# Designing a minibinder against a Moraxella LprI-domain protein

The target is the lysozyme inhibitor LprI N-terminal domain-containing protein from Moraxella cuniculi.

Target sequence: MKIYHLITATATALLLLTTAPAQANQAKFKKIERELKQCSKDARGSYVYGSCVIGAVDDYRKLMNASKRSKLKQAERACAIKAAREESNFDYDHDTYGLESLSNAGRIGAAECQLKAARRIAKQR

Starting binder sequence: DVGEEIALRFLQDTLKELQETLKNPDAPWPDELPPDATQADKREFVAEFKARFDRFLESQKEE

Nothing here has been measured in an assay: all structures and effects on binding are a model's predictions.

## The polar contacts of helix 1

The first candidate carries Arg9→Lys in the binder's helix 1. Arg9 lies against target Leu99 and Glu100 and forms a salt bridge with the latter. The variant's predicted affinity is far lower than that of the starting design, which remains the current lead. No reliable bound arrangement emerges for it. Lysine keeps the charge but lacks arginine's reach and broad hydrogen-bonding head, though there are no contacts to show whether that matters.

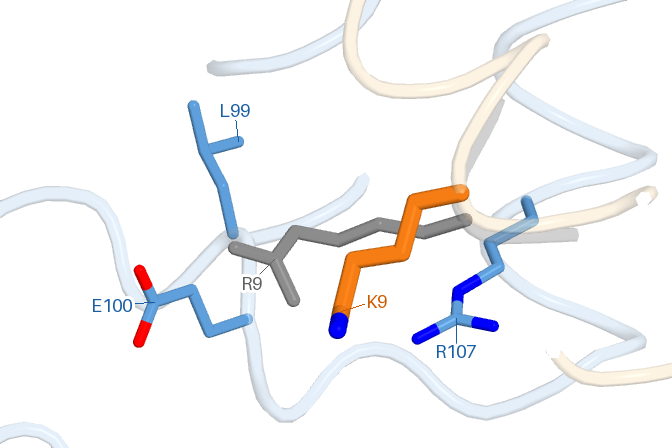
Arg9→Lys is shown with the old side chain in gray, the new one in orange, and target Leu99, Glu100 and Arg107 in blue. The close-ups each come from a single predicted structure, whose polar contacts are dashed; a bond that most other predictions lack is treated as absent in the text.

Further along the helix, Thr14→Asn replaces a residue that rests on target Tyr47. This variant is expected to bind more strongly than the current lead, and it takes over that role. Asn14 still touches Tyr47 and adds a hydrogen bond to target Asn104, while binder Asp31 replaces Glu32 in bonding to the backbone of target Ser46 and Tyr47. The gain may come from the added polar contact, the rearranged loop, or both.

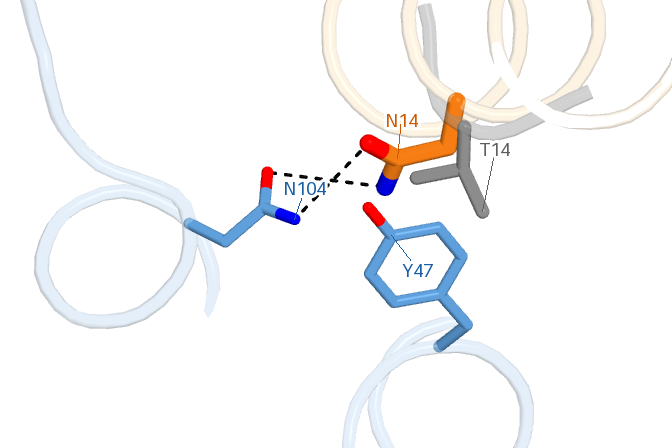
Thr14→Asn is shown with target Tyr47 and Asn104.

## The connecting loop and the chain ends

Leu33→Thr, in the loop between the helices, is paired with Glu63→Asp at the C-terminus. The original residues only graze target Arg44 and Arg69, respectively. Set against the current lead, this candidate's computed affinity comes out behind. Thr33 finds no lasting contact, Asp63 remains marginal, and binder Glu32 loses its packing against target Arg44 and Gly45. Leucine may help shape the loop, but the two mutations cannot be judged separately.

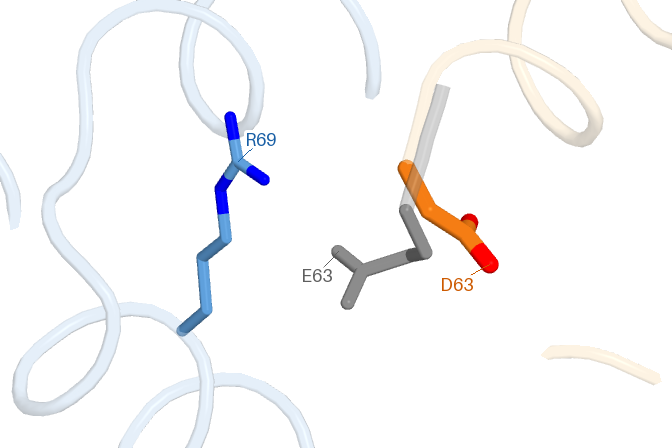
Glu63→Asp is shown with target Arg69.

At the N-terminus, Asp1→Ser changes a residue that just brushes target Arg77. Following this mutation, the modelled complex is about equally stable, so the lead keeps Asp1. Ser1 touches target Lys73 and hydrogen-bonds to Glu76, while the backbone of binder Gly3 switches its bond from target Gln114 to Glu76. This end of the chain seems to trade contacts at little net gain.

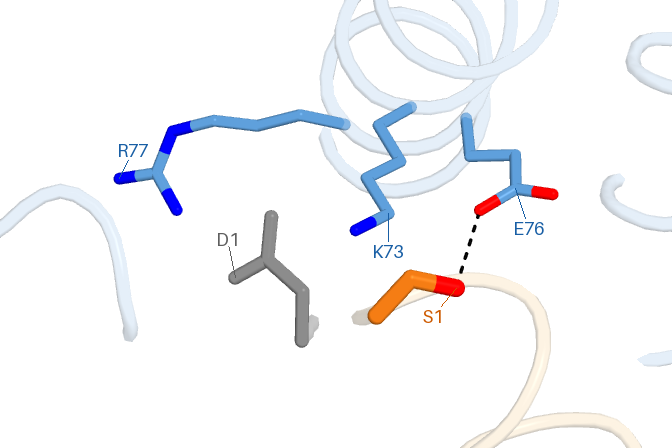
Asp1→Ser is shown with target Lys73, Glu76 and Arg77.

Asp31→Glu and Glu32→Asp swap two acids in the loop. Asp31 lies against target Gly45 and Tyr47 and bonds to the backbone of Ser46 and Tyr47; Glu32 touches target Arg44 and Gly45. Were the binder to take on both mutations, the predicted result would be weaker binding. The binder shifts, with Asp32 bonding to the backbone of target Ser46, Tyr47 and Val48, and Glu31 holding Ser46 but leaving Tyr47. Since total charge is unchanged, side-chain length and placement are the likely cause.

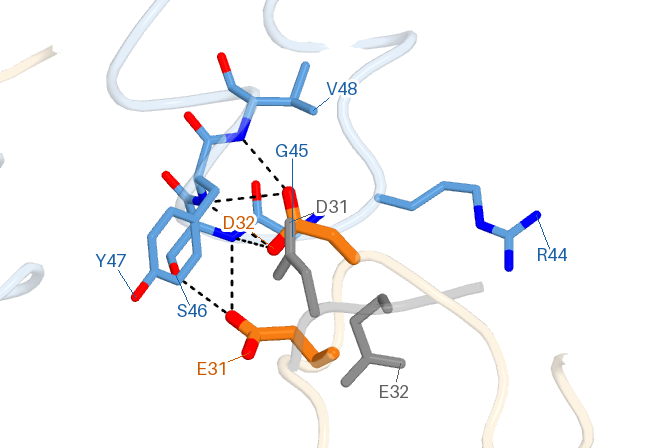
Asp31→Glu and Glu32→Asp are shown with target Arg44 through Val48.

## Nonpolar contacts and their surroundings

Leu18→Met alters a helix 1 residue that sits against target Tyr47. The predicted change in binding is a decrease. Met18 touches the same ring, and binder Glu32 slips off target Arg44. The contacts explain little, although flexible methionine may fit the ring less snugly than branched leucine.

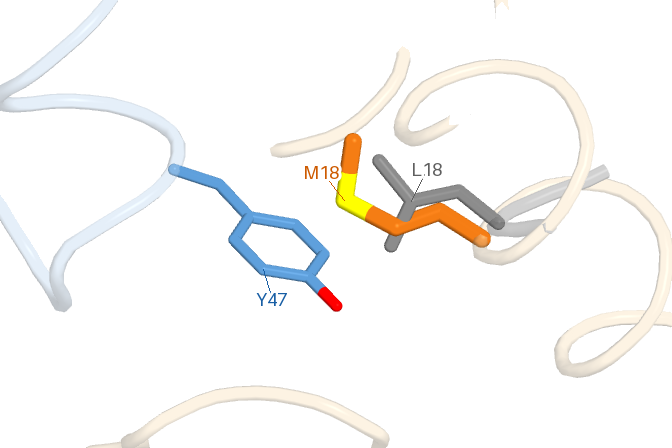
Leu18→Met is shown with target Tyr47.

The next candidate combines Val2→Ile near the N-terminus with Leu11→Gln in helix 1. Val2 contacts target Leu99, and Leu11 covers target Ser51 and Ile54. Its modelled affinity, compared with that of the current lead, is much lower. Ile2 additionally reaches target Arg77 and Ala80, whereas Gln11 retains only Ile54. A polar amide against that nonpolar side chain is a plausible cost, though neither mutation is tested alone.

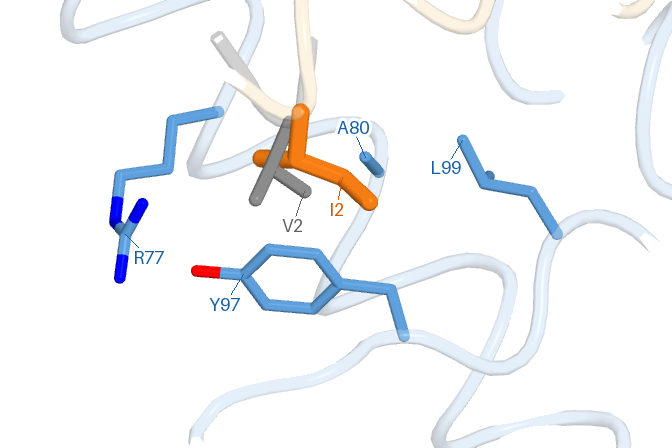
Val2→Ile is shown with target Arg77, Ala80, Tyr97 and Leu99.

Asp31→Tyr and Leu33→Ile change the loop, where Asp31 bonds to the backbone of target Ser46 and Tyr47 and Leu33 skims target Arg44. This variant is expected to bind far more weakly than the current lead. The model cannot place it on the target with confidence. A small carboxylate suits the exposed backbone NH groups at the start of a target helix, and a bulky tyrosine probably cannot take its place. Ile33 may also contribute.

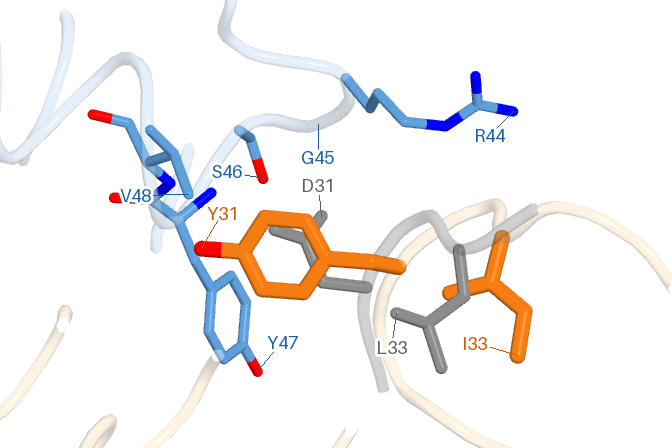
Asp31→Tyr and Leu33→Ile are laid onto the current lead's pose, beside target Arg44 through Val48.

## Helix 2 and the central contacts

Leu33→Tyr is joined by Gln60→His in helix 2. Leu33 makes only glancing contact with target Arg44, as does Gln60 with target Asp58 and Arg61. In computed affinity, the candidate falls behind the current lead. Tyr33 now leans on Arg44 and His60 hydrogen-bonds to Asp58. However, binder Glu32 loses its packing on target Arg44 and Gly45, and binder Ser59 loses its bond to Asp58. The new contacts may simply displace better ones.

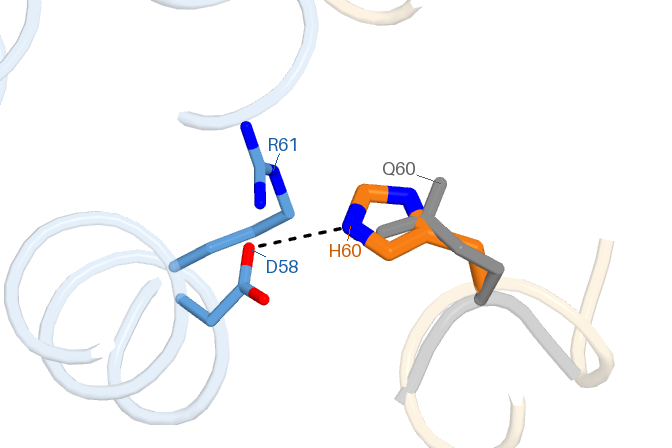
Gln60→His is shown with target Asp58 and Arg61.

Phe10→Ser and Ser59→Glu change one residue in each helix. Phe10 nestles among target Tyr47, Gly50, Ile54, Asn104, Arg107 and Ile108, while Ser59 hydrogen-bonds to target Asp58. Following these mutations, the complex is predicted to be much less stable. The binder shifts, and Ser10 hardly reaches the target. Glu59 forms a salt bridge with target Lys62 but sits near the like charge of Asp58. Lost aromatic packing and charge repulsion could both be responsible.

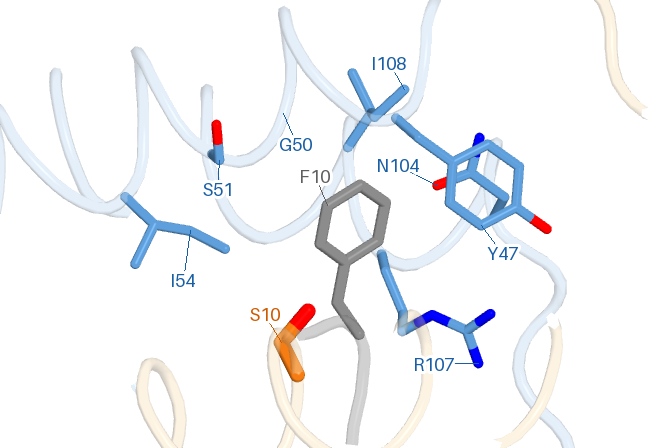
Phe10→Ser is shown with target residues including Tyr47, Ile54, Asn104 and Arg107.

## Around target Tyr47, Glu100 and Arg107

The current lead still differs from the start only by Thr14→Asn, and it now receives Asn14→Ser and Glu32→Asp. Asn14 touches target Tyr47 and bonds to Asn104; Glu32 rests on target Arg44 and Gly45. Taking on this pair yields a predicted improvement in binding, and both mutations are carried forward.

Ser14 stays on Tyr47 and hydrogen-bonds to target Arg107. Asp32 bonds to the backbone of target Ser46, Tyr47 and Val48, this time with Asp31 still beside it. The binder shifts, bringing its Ile6 against target Glu76 and Arg77 and its Phe10 against target Leu102. The shorter side chains may allow better seating, though neither can claim the gain alone.

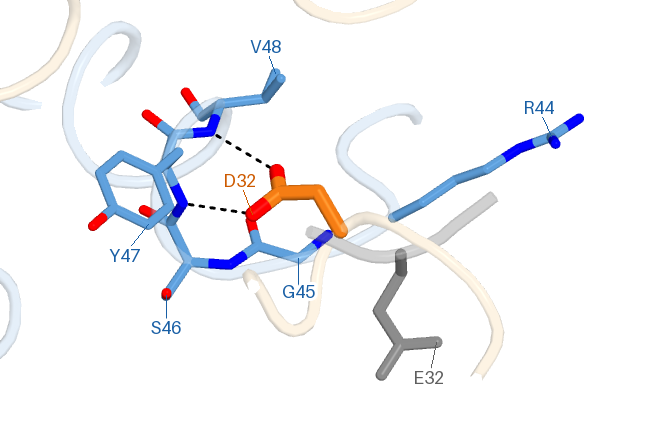
Glu32→Asp is shown with target Arg44 through Val48.

On this new lead, Asp1→Ser is combined with Arg9→Lys. Asp1 now scarcely meets target Arg69, and Arg9 retains its salt bridge to target Glu100. The computed change in binding is essentially none, and the lead stands. Ser1 has no stable partner, and Lys9 lies on target Leu99 without the salt bridge. That bridge therefore seems dispensable here, and the earlier penalty for lysine probably depends on the surrounding sequence.

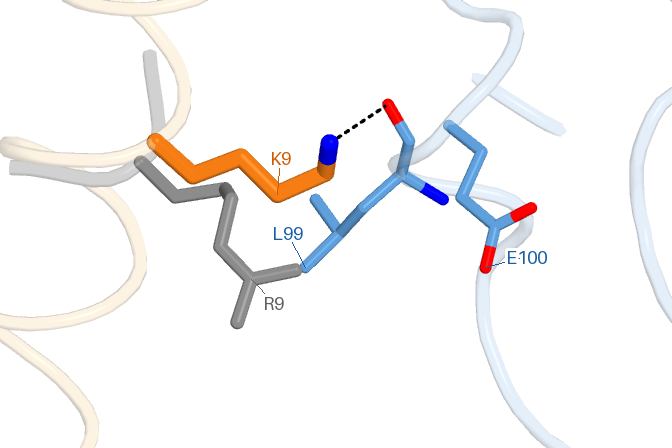
Arg9→Lys is shown with target Leu99 and Glu100.

Another candidate pairs Asp1→Ser with Ser14→Asn. Asp1 is barely within reach of target Arg69, while Ser14 touches target Tyr47 and bonds to Arg107. The variant's predicted affinity is lower than the current lead's. Ser1 engages target Lys73 and Glu76, Asn14 bonds to target Asn104, and the recently gained contacts of binder Ile6 and Phe10 with target Glu76, Arg77 and Leu102 disappear. Because Asp1→Ser makes little difference in earlier candidates, asparagine is the likelier cause.

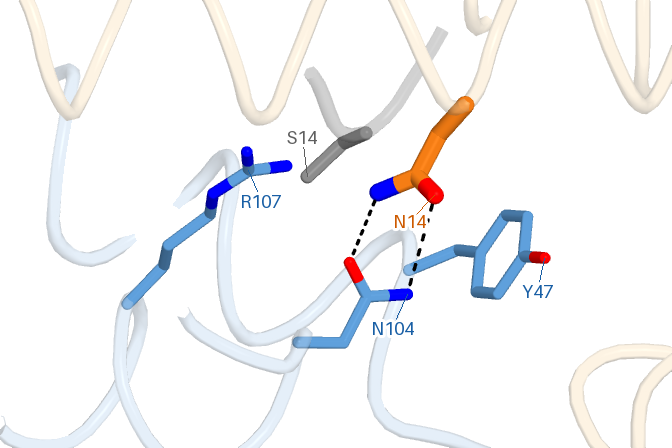
Ser14→Asn is shown with target Tyr47, Asn104 and Arg107.

Arg9→Lys and Ser14→Asn together replace the partners of target Glu100 and Arg107, respectively. This candidate is expected to show weaker binding than the current lead. Lys9 touches target Leu99 and Glu100 without a salt bridge, while Asn14 preserves both the Tyr47 contact and the Arg107 bond. Both candidates that restore asparagine lose ground, suggesting that serine fits this lead better for reasons beyond that hydrogen bond.

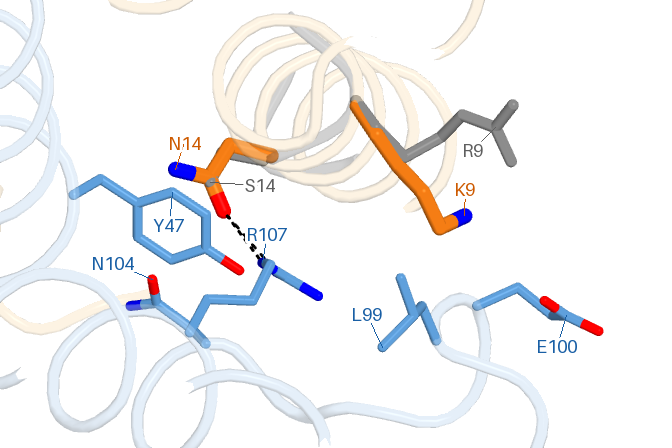
Arg9→Lys and Ser14→Asn are shown with target Tyr47, Leu99, Glu100, Asn104 and Arg107.

## The patch at target Ser51 and Ile54

Arg9→Lys is next paired with Leu11→Phe. Arg9 bridges to target Glu100, and Leu11 lies across target Ser51 and Ile54. The modelled affinity comes out behind that of the current lead. Lys9 rests on target Leu99 and Glu100, and Phe11 keeps both of leucine's partners. Neighboring binder Phe10, however, leaves target Leu102 and Ala110 for Gly50 and Ser51, hinting that the added ring disturbs the central packing.

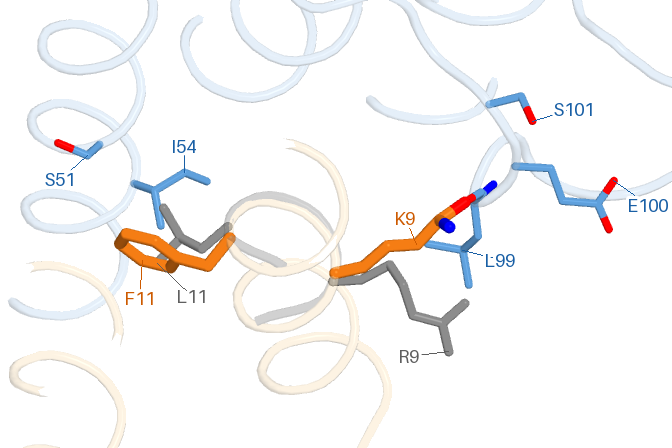
Arg9→Lys and Leu11→Phe are shown with target Ser51, Ile54, Leu99, Glu100 and Ser101.

Leu11→Phe is also made alone, replacing the same contact with target Ser51 and Ile54. Following this mutation, the predicted complex is far less stable than with the current lead. Phe11 touches only Ser51, and binder Phe10 changes partners as before, which supports the idea that phenylalanine is too bulky here. The milder loss alongside Lys9 may reflect the Ile54 contact retained there, but the contacts do not reveal how lysine would permit it.

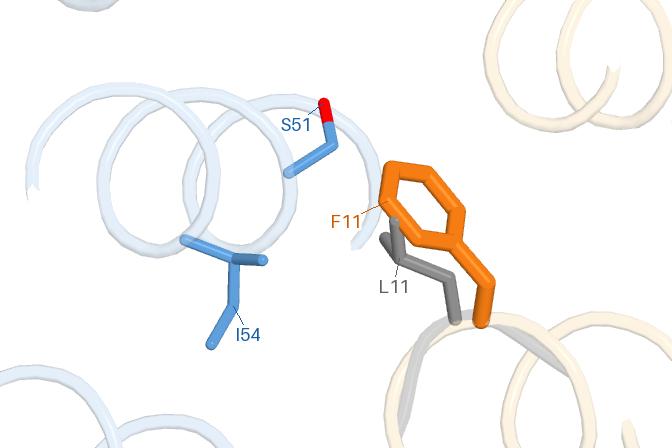
Leu11→Phe is shown with target Ser51 and Ile54.

## The whole interface

The best design carries Thr14→Ser, reached by way of asparagine, and Glu32→Asp. It is predicted to bind far better than the starting design, and its interface is modelled with confidence.

Final binder sequence: DVGEEIALRFLQDSLKELQETLKNPDAPWPDDLPPDATQADKREFVAEFKARFDRFLESQKEE

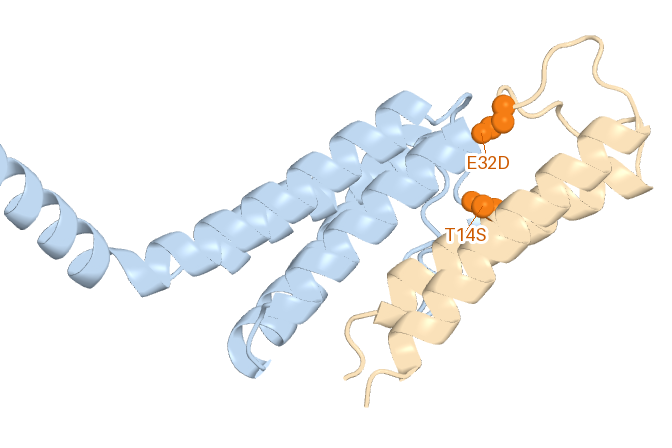
The final complex is shown with the target in pale blue, the binder in pale orange, and the side chains that differ from the start as orange spheres.

The predictions favor a nonpolar center on helix 1, with Phe10 between target Ile54, Leu102 and Arg107, and Leu11 over target Ser51 and Ile54. Binder Leu18, Pro30 and Phe49 surround target Tyr47. Alongside this packing, the predictions prefer a small hydrogen-bonding serine at binder position 14, facing target Arg107, and short acids at positions 31 and 32 to meet the target backbone from Ser46 to Val48. Arginine is the safer partner for target Glu100 at position 9, although lysine is tolerated in one setting, and position 1 accepts aspartate or serine.

The clearest changes to avoid are phenylalanine at binder position 11 and methionine at 18. Paired mutations also argue, less directly, against removing the ring at 10, making 11 polar, enlarging 31, replacing Leu33, or placing an acid at 59 beside target Asp58. Extra contacts at the rim bring no predicted gain in these candidates, so the central packing and the loop's backbone hydrogen bonds come first.